The starting design was a 94-residue minibinder that laid two helices and the loop between them against a response regulator receiver from Rubinisphaera.

Target sequence: MTLTSRHVVVLEDCDEDFATVKEASTQWSQPVRITRFTQLQPALEAIEQESFEPPVLFLLDLSVPGGSGLELLQAIKKHARLRVIPTVILSTTDNPAEIRSCYKAHANAFHMKEMETPRMVNLVSSIFQYWLGRVRLVDPARNLLRG

Starting binder sequence: SRAREALVRRKIARYLRNPVYAWLEEDGELDPEDPETVIEAQKVLNEIIPRVGRRVIAEVGDDVPPADWDDELVRRIVAEEVAAFRAERAAERQ

The two are predicted to dock like this:
Amino acid sequence: MTLTSRHVVVLEDCDEDFATVKEASTQWSQPVRITRFTQLQPALEAIEQESFEPPVLFLLDLSVPGGSGLELLQAIKKHARLRVIPTVILSTTDNPAEIRSCYKAHANAFHMKEMETPRMVNLVSSIFQYWLGRVRLVDPARNLLRG
Amino acid sequence: SRAREALVRRKIARYLRNPVYAWLEEDGELDPEDPETVIEAQKVLNEIIPRVGRRVIAEVGDDVPPADWDDELVRRIVAEEVAAFRAERAAERQ
Repeated sequence: MTLTSRHVVVLEDCDEDFATVKEASTQWSQPVRITRFTQLQPALEAIEQESFEPPVLFLLDLSVPGGSGLELLQAIKKHARLRVIPTVILSTTDNPAEIRSCYKAHANAFHMKEMETPRMVNLVSSIFQYWLGRVRLVDPARNLLRG
Repeated sequence: SRAREALVRRKIARYLRNPVYAWLEEDGELDPEDPETVIEAQKVLNEIIPRVGRRVIAEVGDDVPPADWDDELVRRIVAEEVAAFRAERAAERQ
């Protein structure tokens, strides 16, 4: 199997920011399937139950209703099978405490969101170009099949 | 409307995050080496954001895009709401 069909799981409650993710995905040369969570608790439950097709990338906003995307990052990186999947953080600020905590929780990258929509689309497009196009990824389907 | 709400919340978060985190660190409630305190700080931030948002919209008007907000007005509202929330939280922790 190749990674010709890309699944990305996104934690993002803001429709405008999610629209930039969708726009960036249409600029990617192959189809991108997106599973969106808008709240922390449903996302945490989905991780525990493994109720989604394993993605090749997690893209997490830290600022979500009811909690923090840092909690979801921690859950992903403690999960025996999902921990190998790149997890990239988008945040409204570059506060040093948030950056440090994300990297200590094994985030693969941390980016500050852009205020202007074209810059935000360019940022997300760059994330997709790197993680979906250049990086060698663990095949999540094979990992889950072996248990 | 939802796009506008998200833009409002994002702009306000940029004004609030560093002052709130600085306050929580000053009060010993935020330790950058302890992720649980960072998670709690984010929850505090999320509680303050809507308070600031309601005031900014009330004073500026619903028809002014966030990009056009008066920076000094927003900073003043942020300072007032952070101070109020800090006082409320200190009283609760007595």

Every structure and outcome described here was computed, not measured.

On the binder's first helix, Arg2 and Arg10 formed salt bridges with target Asp15 and Asp17, and Tyr21 hydrogen-bonded to target Glu98. In the loop, binder Glu33 paired with target Arg100 and Lys104. The second helix set Val38 and Ile39 against the surface around target Leu70. This design was the first lead, and all mutations were made in the binder.

## Mutant 1: position 39

Applied to the current lead, p.Ile39Phe was predicted to disfavor binding. Isoleucine had rested against target Ser68, Leu70 and Glu71, whereas the mutant could not be placed reliably on the target. The rigid aromatic ring may have been too large for this site.

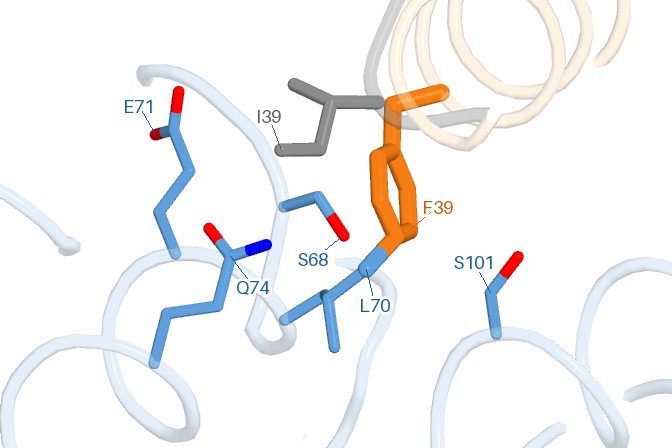
The p.Ile39Phe site, with the old side chain in gray, the new one in orange, and target Ser68, Leu70 and Glu71 in blue. The close-ups each come from a single predicted structure, whose polar contacts are dashed; only those that persist from model to model count as bonds in the text.

## Mutant 2: positions 3 and 46

The variant with p.Ala3Leu and p.Asn46Asp was expected to bind more weakly than the current lead. Binder Ala3 had only grazed target Glu16, and binder Asn46 had brushed target Ser63, Val64 and Gly67. No dependable complex emerged, and such marginal contacts did not explain the loss.

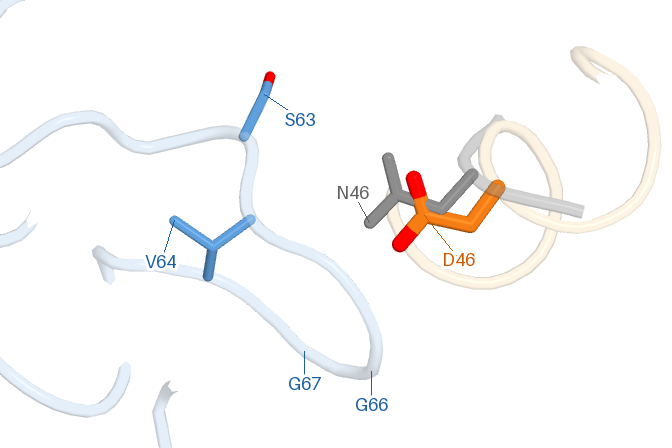
The p.Asn46Asp site beside target Ser63, Val64 and Gly67.

## Mutant 3: position 14

Following p.Arg14Thr, the target was predicted to be bound worse than by the current lead. Arginine had lain along target Met112 and Met115 and hydrogen-bonded to the backbone of target Lys113. The mutant's placement was uncertain, probably because threonine was too short to do either job.

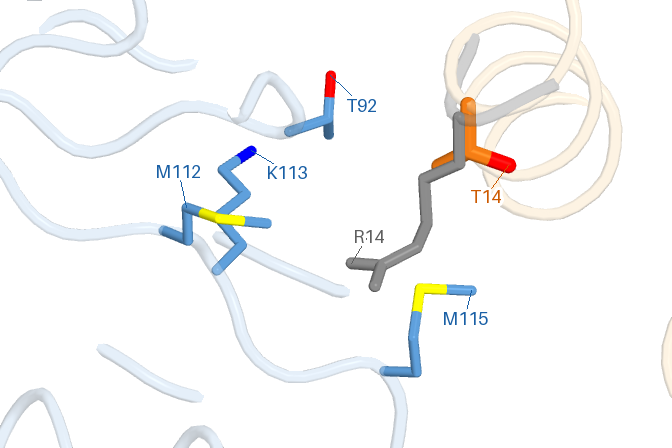
The p.Arg14Thr site with target Met112, Lys113 and Met115.

## Mutant 4: positions 18 and 38

Modelled binding under p.Asn18Leu and p.Val38Met was impaired. Binder Asn18 had scarcely reached target Asn95, while binder Val38 had nestled among target Leu70, Ala97, Glu98 and Ser101. The mutant found no convincing position. Methionine may have crowded its site, although the two mutations were not separated.

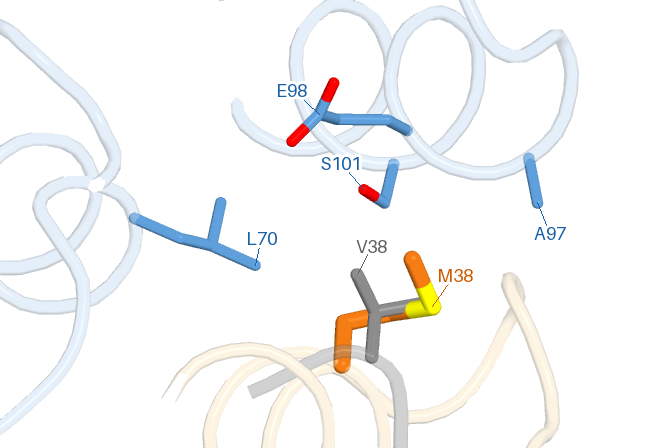
The p.Val38Met site among target Leu70, Ala97, Glu98 and Ser101.

## Mutant 5: positions 9 and 13

Applied together, p.Arg9Tyr and p.Ala13Asp favored predicted binding, and this mutant became the current lead. Binder Arg9 had skimmed target Asp13 and Cys14, and tyrosine made no lasting contact. Binder Ala13 had hardly met target Thr92, but aspartate pressed against it and hydrogen-bonded to both it and target Ser63.

Elsewhere, binder Leu7 and Arg10 settled against target Glu16 and Asp17, respectively, and binder Arg14 bonded to the backbone of target Thr92. Because a carboxylate readily accepts hydrogen bonds from hydroxyl groups, the aspartate was the likelier contributor, though this pair could not establish that.

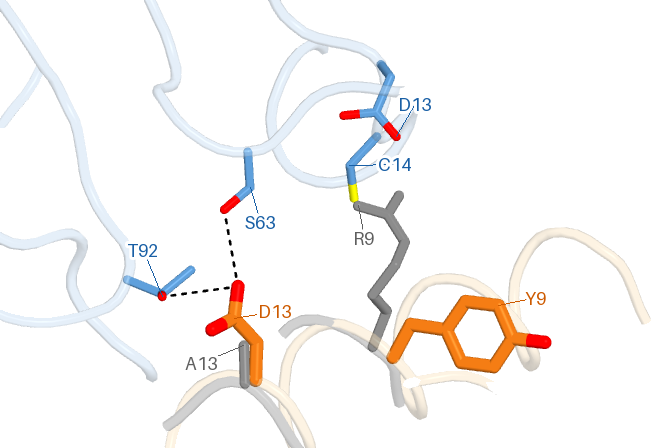
The p.Ala13Asp and p.Arg9Tyr sites with target Asp13, Cys14, Ser63 and Thr92.

## Mutant 6: position 33

The p.Glu33Gly variant was expected to bind far more weakly than the current lead. Glutamate had formed salt bridges with target Arg100 and Lys104, and its backbone had hydrogen-bonded to the latter. The glycine mutant gave no trustworthy complex, presumably because it lost the charge pairing and perhaps because the loop loosened.

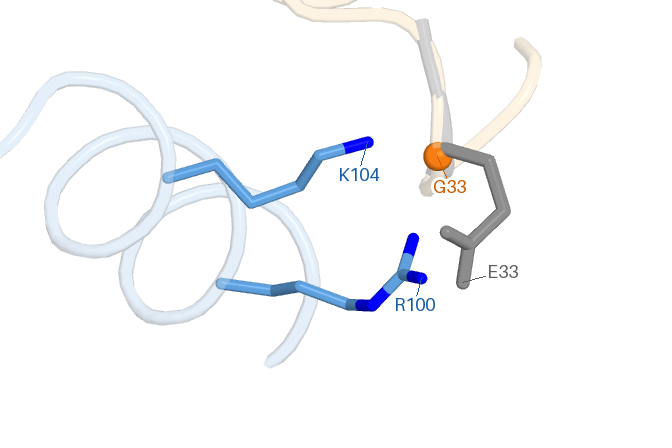
The p.Glu33Gly site facing target Arg100 and Lys104.

## Mutant 7: position 13

Following p.Asp13Ile, the computed hold on the target was worse than that of the current lead. The binder's aspartate had hydrogen-bonded to target Ser63 and Thr92, and its replacement left the binding geometry unresolved. Isoleucine's side chain cannot make such bonds, which suggested that this site rewarded polarity over bulk.

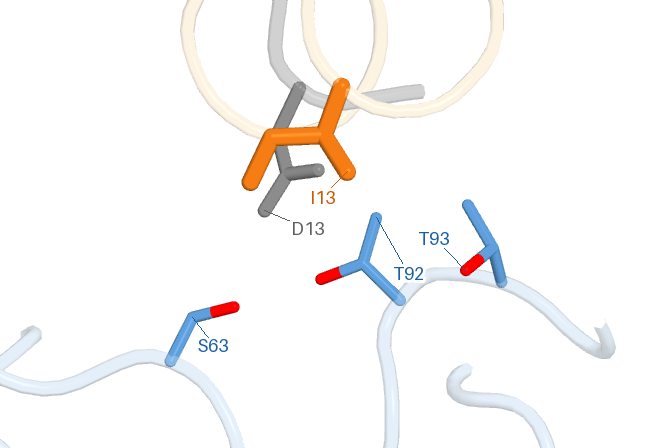
The p.Asp13Ile site with target Ser63, Thr92 and Thr93.

## Mutant 8: position 38

Predicted binding under p.Val38Ile was about preserved, and the current lead was kept. Valine had touched target Leu70, Glu98 and Ser101, whereas isoleucine touched target Leu70 and Ala97. Binder Glu33 also lost its backbone hydrogen bond to target Lys104. The site apparently tolerated a slightly larger branched side chain without profiting from it.

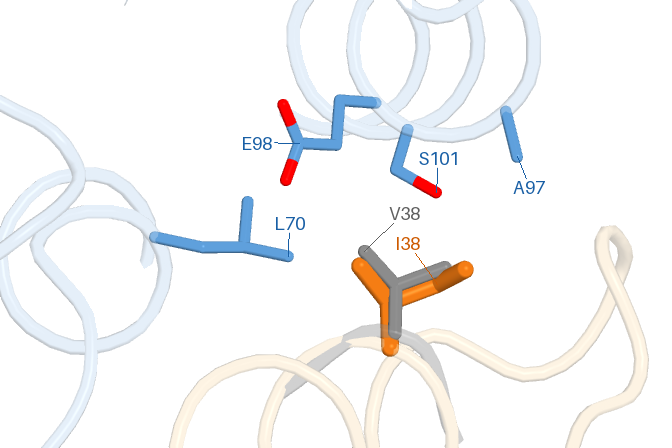
The p.Val38Ile site among target Leu70, Ala97, Glu98 and Ser101.

## Mutant 9: positions 39 and 42

Applied to the current lead, p.Ile39Tyr and p.Gln42Tyr were predicted to disfavor binding strongly. Binder Ile39 had leaned on target Leu70 and Glu71, and binder Gln42 on target Ser68. With both replaced, no reliable arrangement was found. Aromatic crowding would agree with the phenylalanine result at position 39, but either tyrosine could have been responsible.

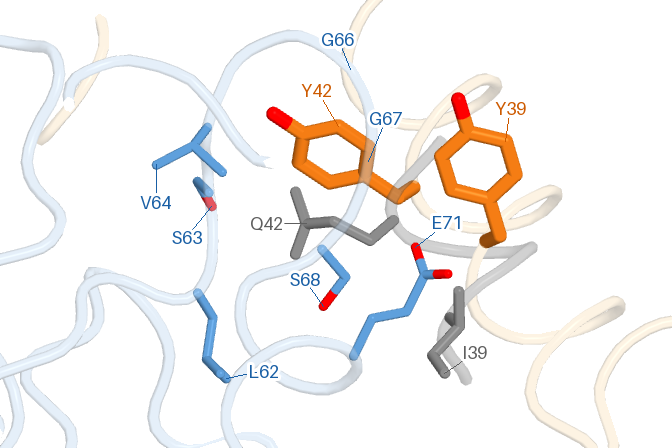
The p.Gln42Tyr and p.Ile39Tyr sites near target Gly67, Ser68 and Glu71.

## Mutant 10: position 39

The p.Ile39Gln variant was expected to show much weaker binding than the current lead. Isoleucine's fit against target Leu70 and Glu71 gave way to a poorly defined complex. Since glutamine is similar in size but polar, the position appeared to need hydrophobic character as well as a compact shape.

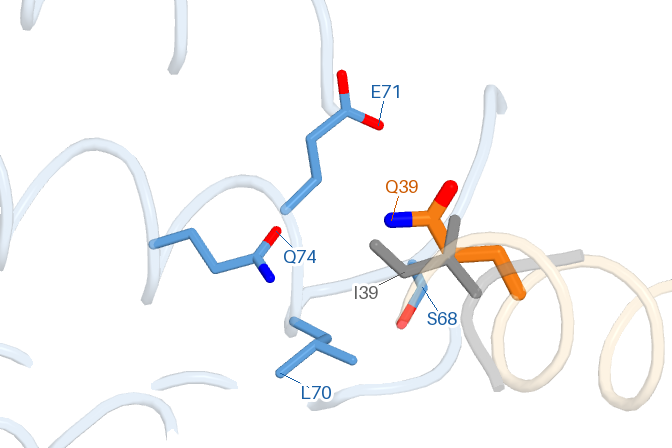
The p.Ile39Gln site with target Ser68, Leu70, Glu71 and Gln74.

## Mutant 11: positions 11 and 21

Following p.Lys11Ile and p.Tyr21Arg, the target was predicted to be bound far worse than by the current lead. Binder Lys11 had lain against target Met115, while binder Tyr21 had covered target Asn95 and Glu98 and hydrogen-bonded to the glutamate. The mutant could not be positioned with confidence. Losing the ring may have outweighed any attraction between arginine and the glutamate, but each mutation's share remained unknown.

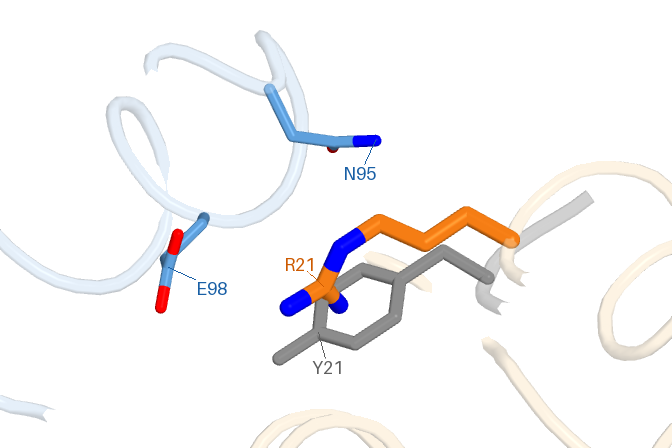
The p.Tyr21Arg site with target Asn95 and Glu98.

## Mutant 12: position 43

Computed binding under p.Lys43His was essentially preserved, and the mutation was not carried forward. Lysine had made only glancing contact with target Glu71, whereas histidine hydrogen-bonded to it. However, binder Lys11 parted from target Met115, and binder Arg14 lost its bonds to the backbone of target Thr92 and Lys113. The gain and losses may have cancelled.

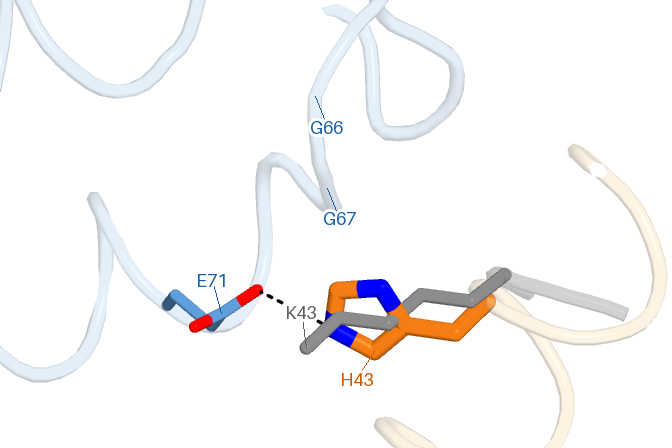
The p.Lys43His site with target Gly66, Gly67 and Glu71.

## Mutant 13: position 17

Applied to the current lead, p.Arg17Lys favored modelled binding and was carried forward. Like arginine, lysine lay against target Thr93, formed a salt bridge with target Glu98 and hydrogen-bonded to target Ser63, though it lacked arginine's bond to target Thr92. The backbone of binder Pro32 gained a bond to target Ser101, while binder Arg14 lost one to the backbone of target Lys113. The smaller charged group may have fitted more easily, but the contacts did not clearly explain the improvement.

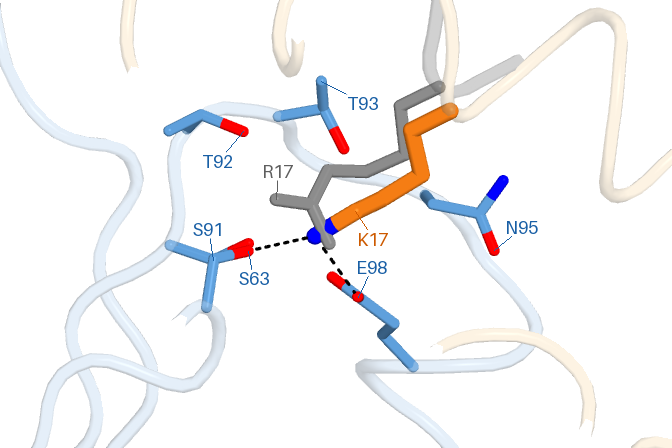
The p.Arg17Lys site with target Ser63, Thr92, Thr93 and Glu98.

## Mutant 14: position 9

The p.Tyr9Arg variant was expected to bind far more strongly than the current lead, which it replaced. Tyrosine had found no stable partner, but the restored arginine formed a salt bridge with target Asp13 and rested on target Ser63. Binder Pro35 gained contact with target Ser101, while binder Arg14 and Pro32 lost their bonds to target Thr92 and Ser101, respectively.

The new charge pair probably drove the gain. The reversal also suggested that mutant 5 had succeeded despite its tyrosine, a reminder that a favorable pair can conceal an unfavorable mutation.

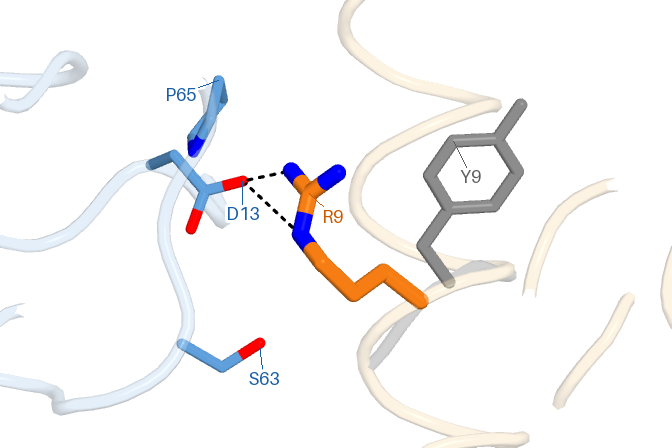
The p.Tyr9Arg site with target Asp13, Ser63 and Pro65.

## Mutant 15: positions 17 and 21

Predicted binding under p.Lys17Arg and p.Tyr21Trp was severely impaired. In the current lead, binder Lys17 hydrogen-bonded to target Ser91 and Thr92. Arginine lost those bonds but kept the salt bridge with target Glu98. Tryptophan still covered target Asn95 and Glu98, without tyrosine's hydrogen bond to the latter.

Among other shifts, binder Arg9 gained a bond to target Ser63 and binder Glu36 lost one to target Gln74. The missing hydrogen bonds plausibly mattered, although the penalty could not be divided between the mutations.

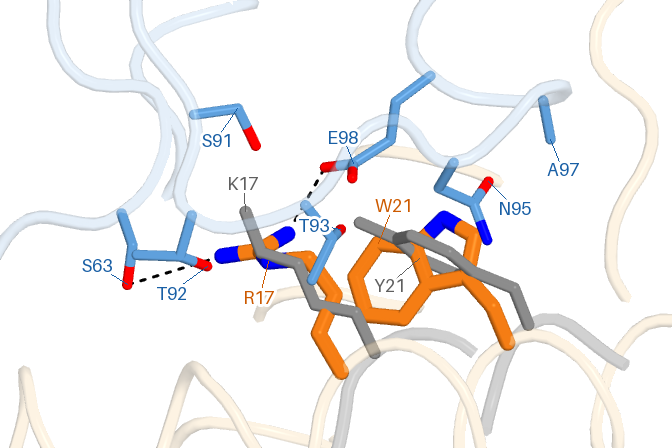
The p.Lys17Arg and p.Tyr21Trp sites with target Ser91, Thr92, Asn95 and Glu98.

## The final design and the target's preferences

Mutant 14 was the best design overall, with predicted binding far better than at the start. Its only net changes were p.Ala13Asp and p.Arg17Lys.

Final binder sequence: SRAREALVRRKIDRYLKNPVYAWLEEDGELDPEDPETVIEAQKVLNEIIPRVGRRVIAEVGDDVPPADWDDELVRRIVAEEVAAFRAERAAERQ

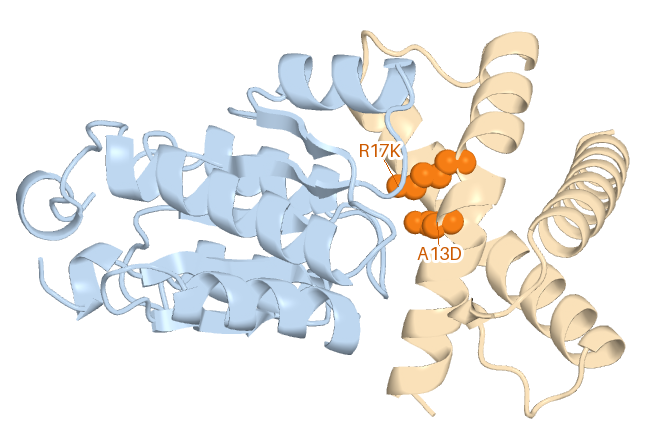
The final complex, with the target in pale blue, the binder in pale orange, and the side chains from p.Ala13Asp and p.Arg17Lys as orange spheres.

On the binder's first helix, the predictions favored closely matched polar groups: Arg9 to pair with target Asp13, an aspartate at position 13 beside target Ser63 and Thr92, and lysine over arginine at position 17, between target Ser91, Thr92 and Glu98. They also favored the long Arg14 against target Met115. Binder Tyr21 appeared worth keeping for its bond to target Glu98, though it was never changed alone.

In the loop, the predictions favored an acidic Glu33 facing target Arg100 and Lys104. On the second helix, they favored compact, branched hydrophobic side chains around target Leu70, with valine or isoleucine at position 38 and isoleucine at 39. They argued against aromatic or polar replacements at binder position 39, tyrosine at 9, a hydrophobic residue at 13, and short, uncharged replacements at 14 or 33.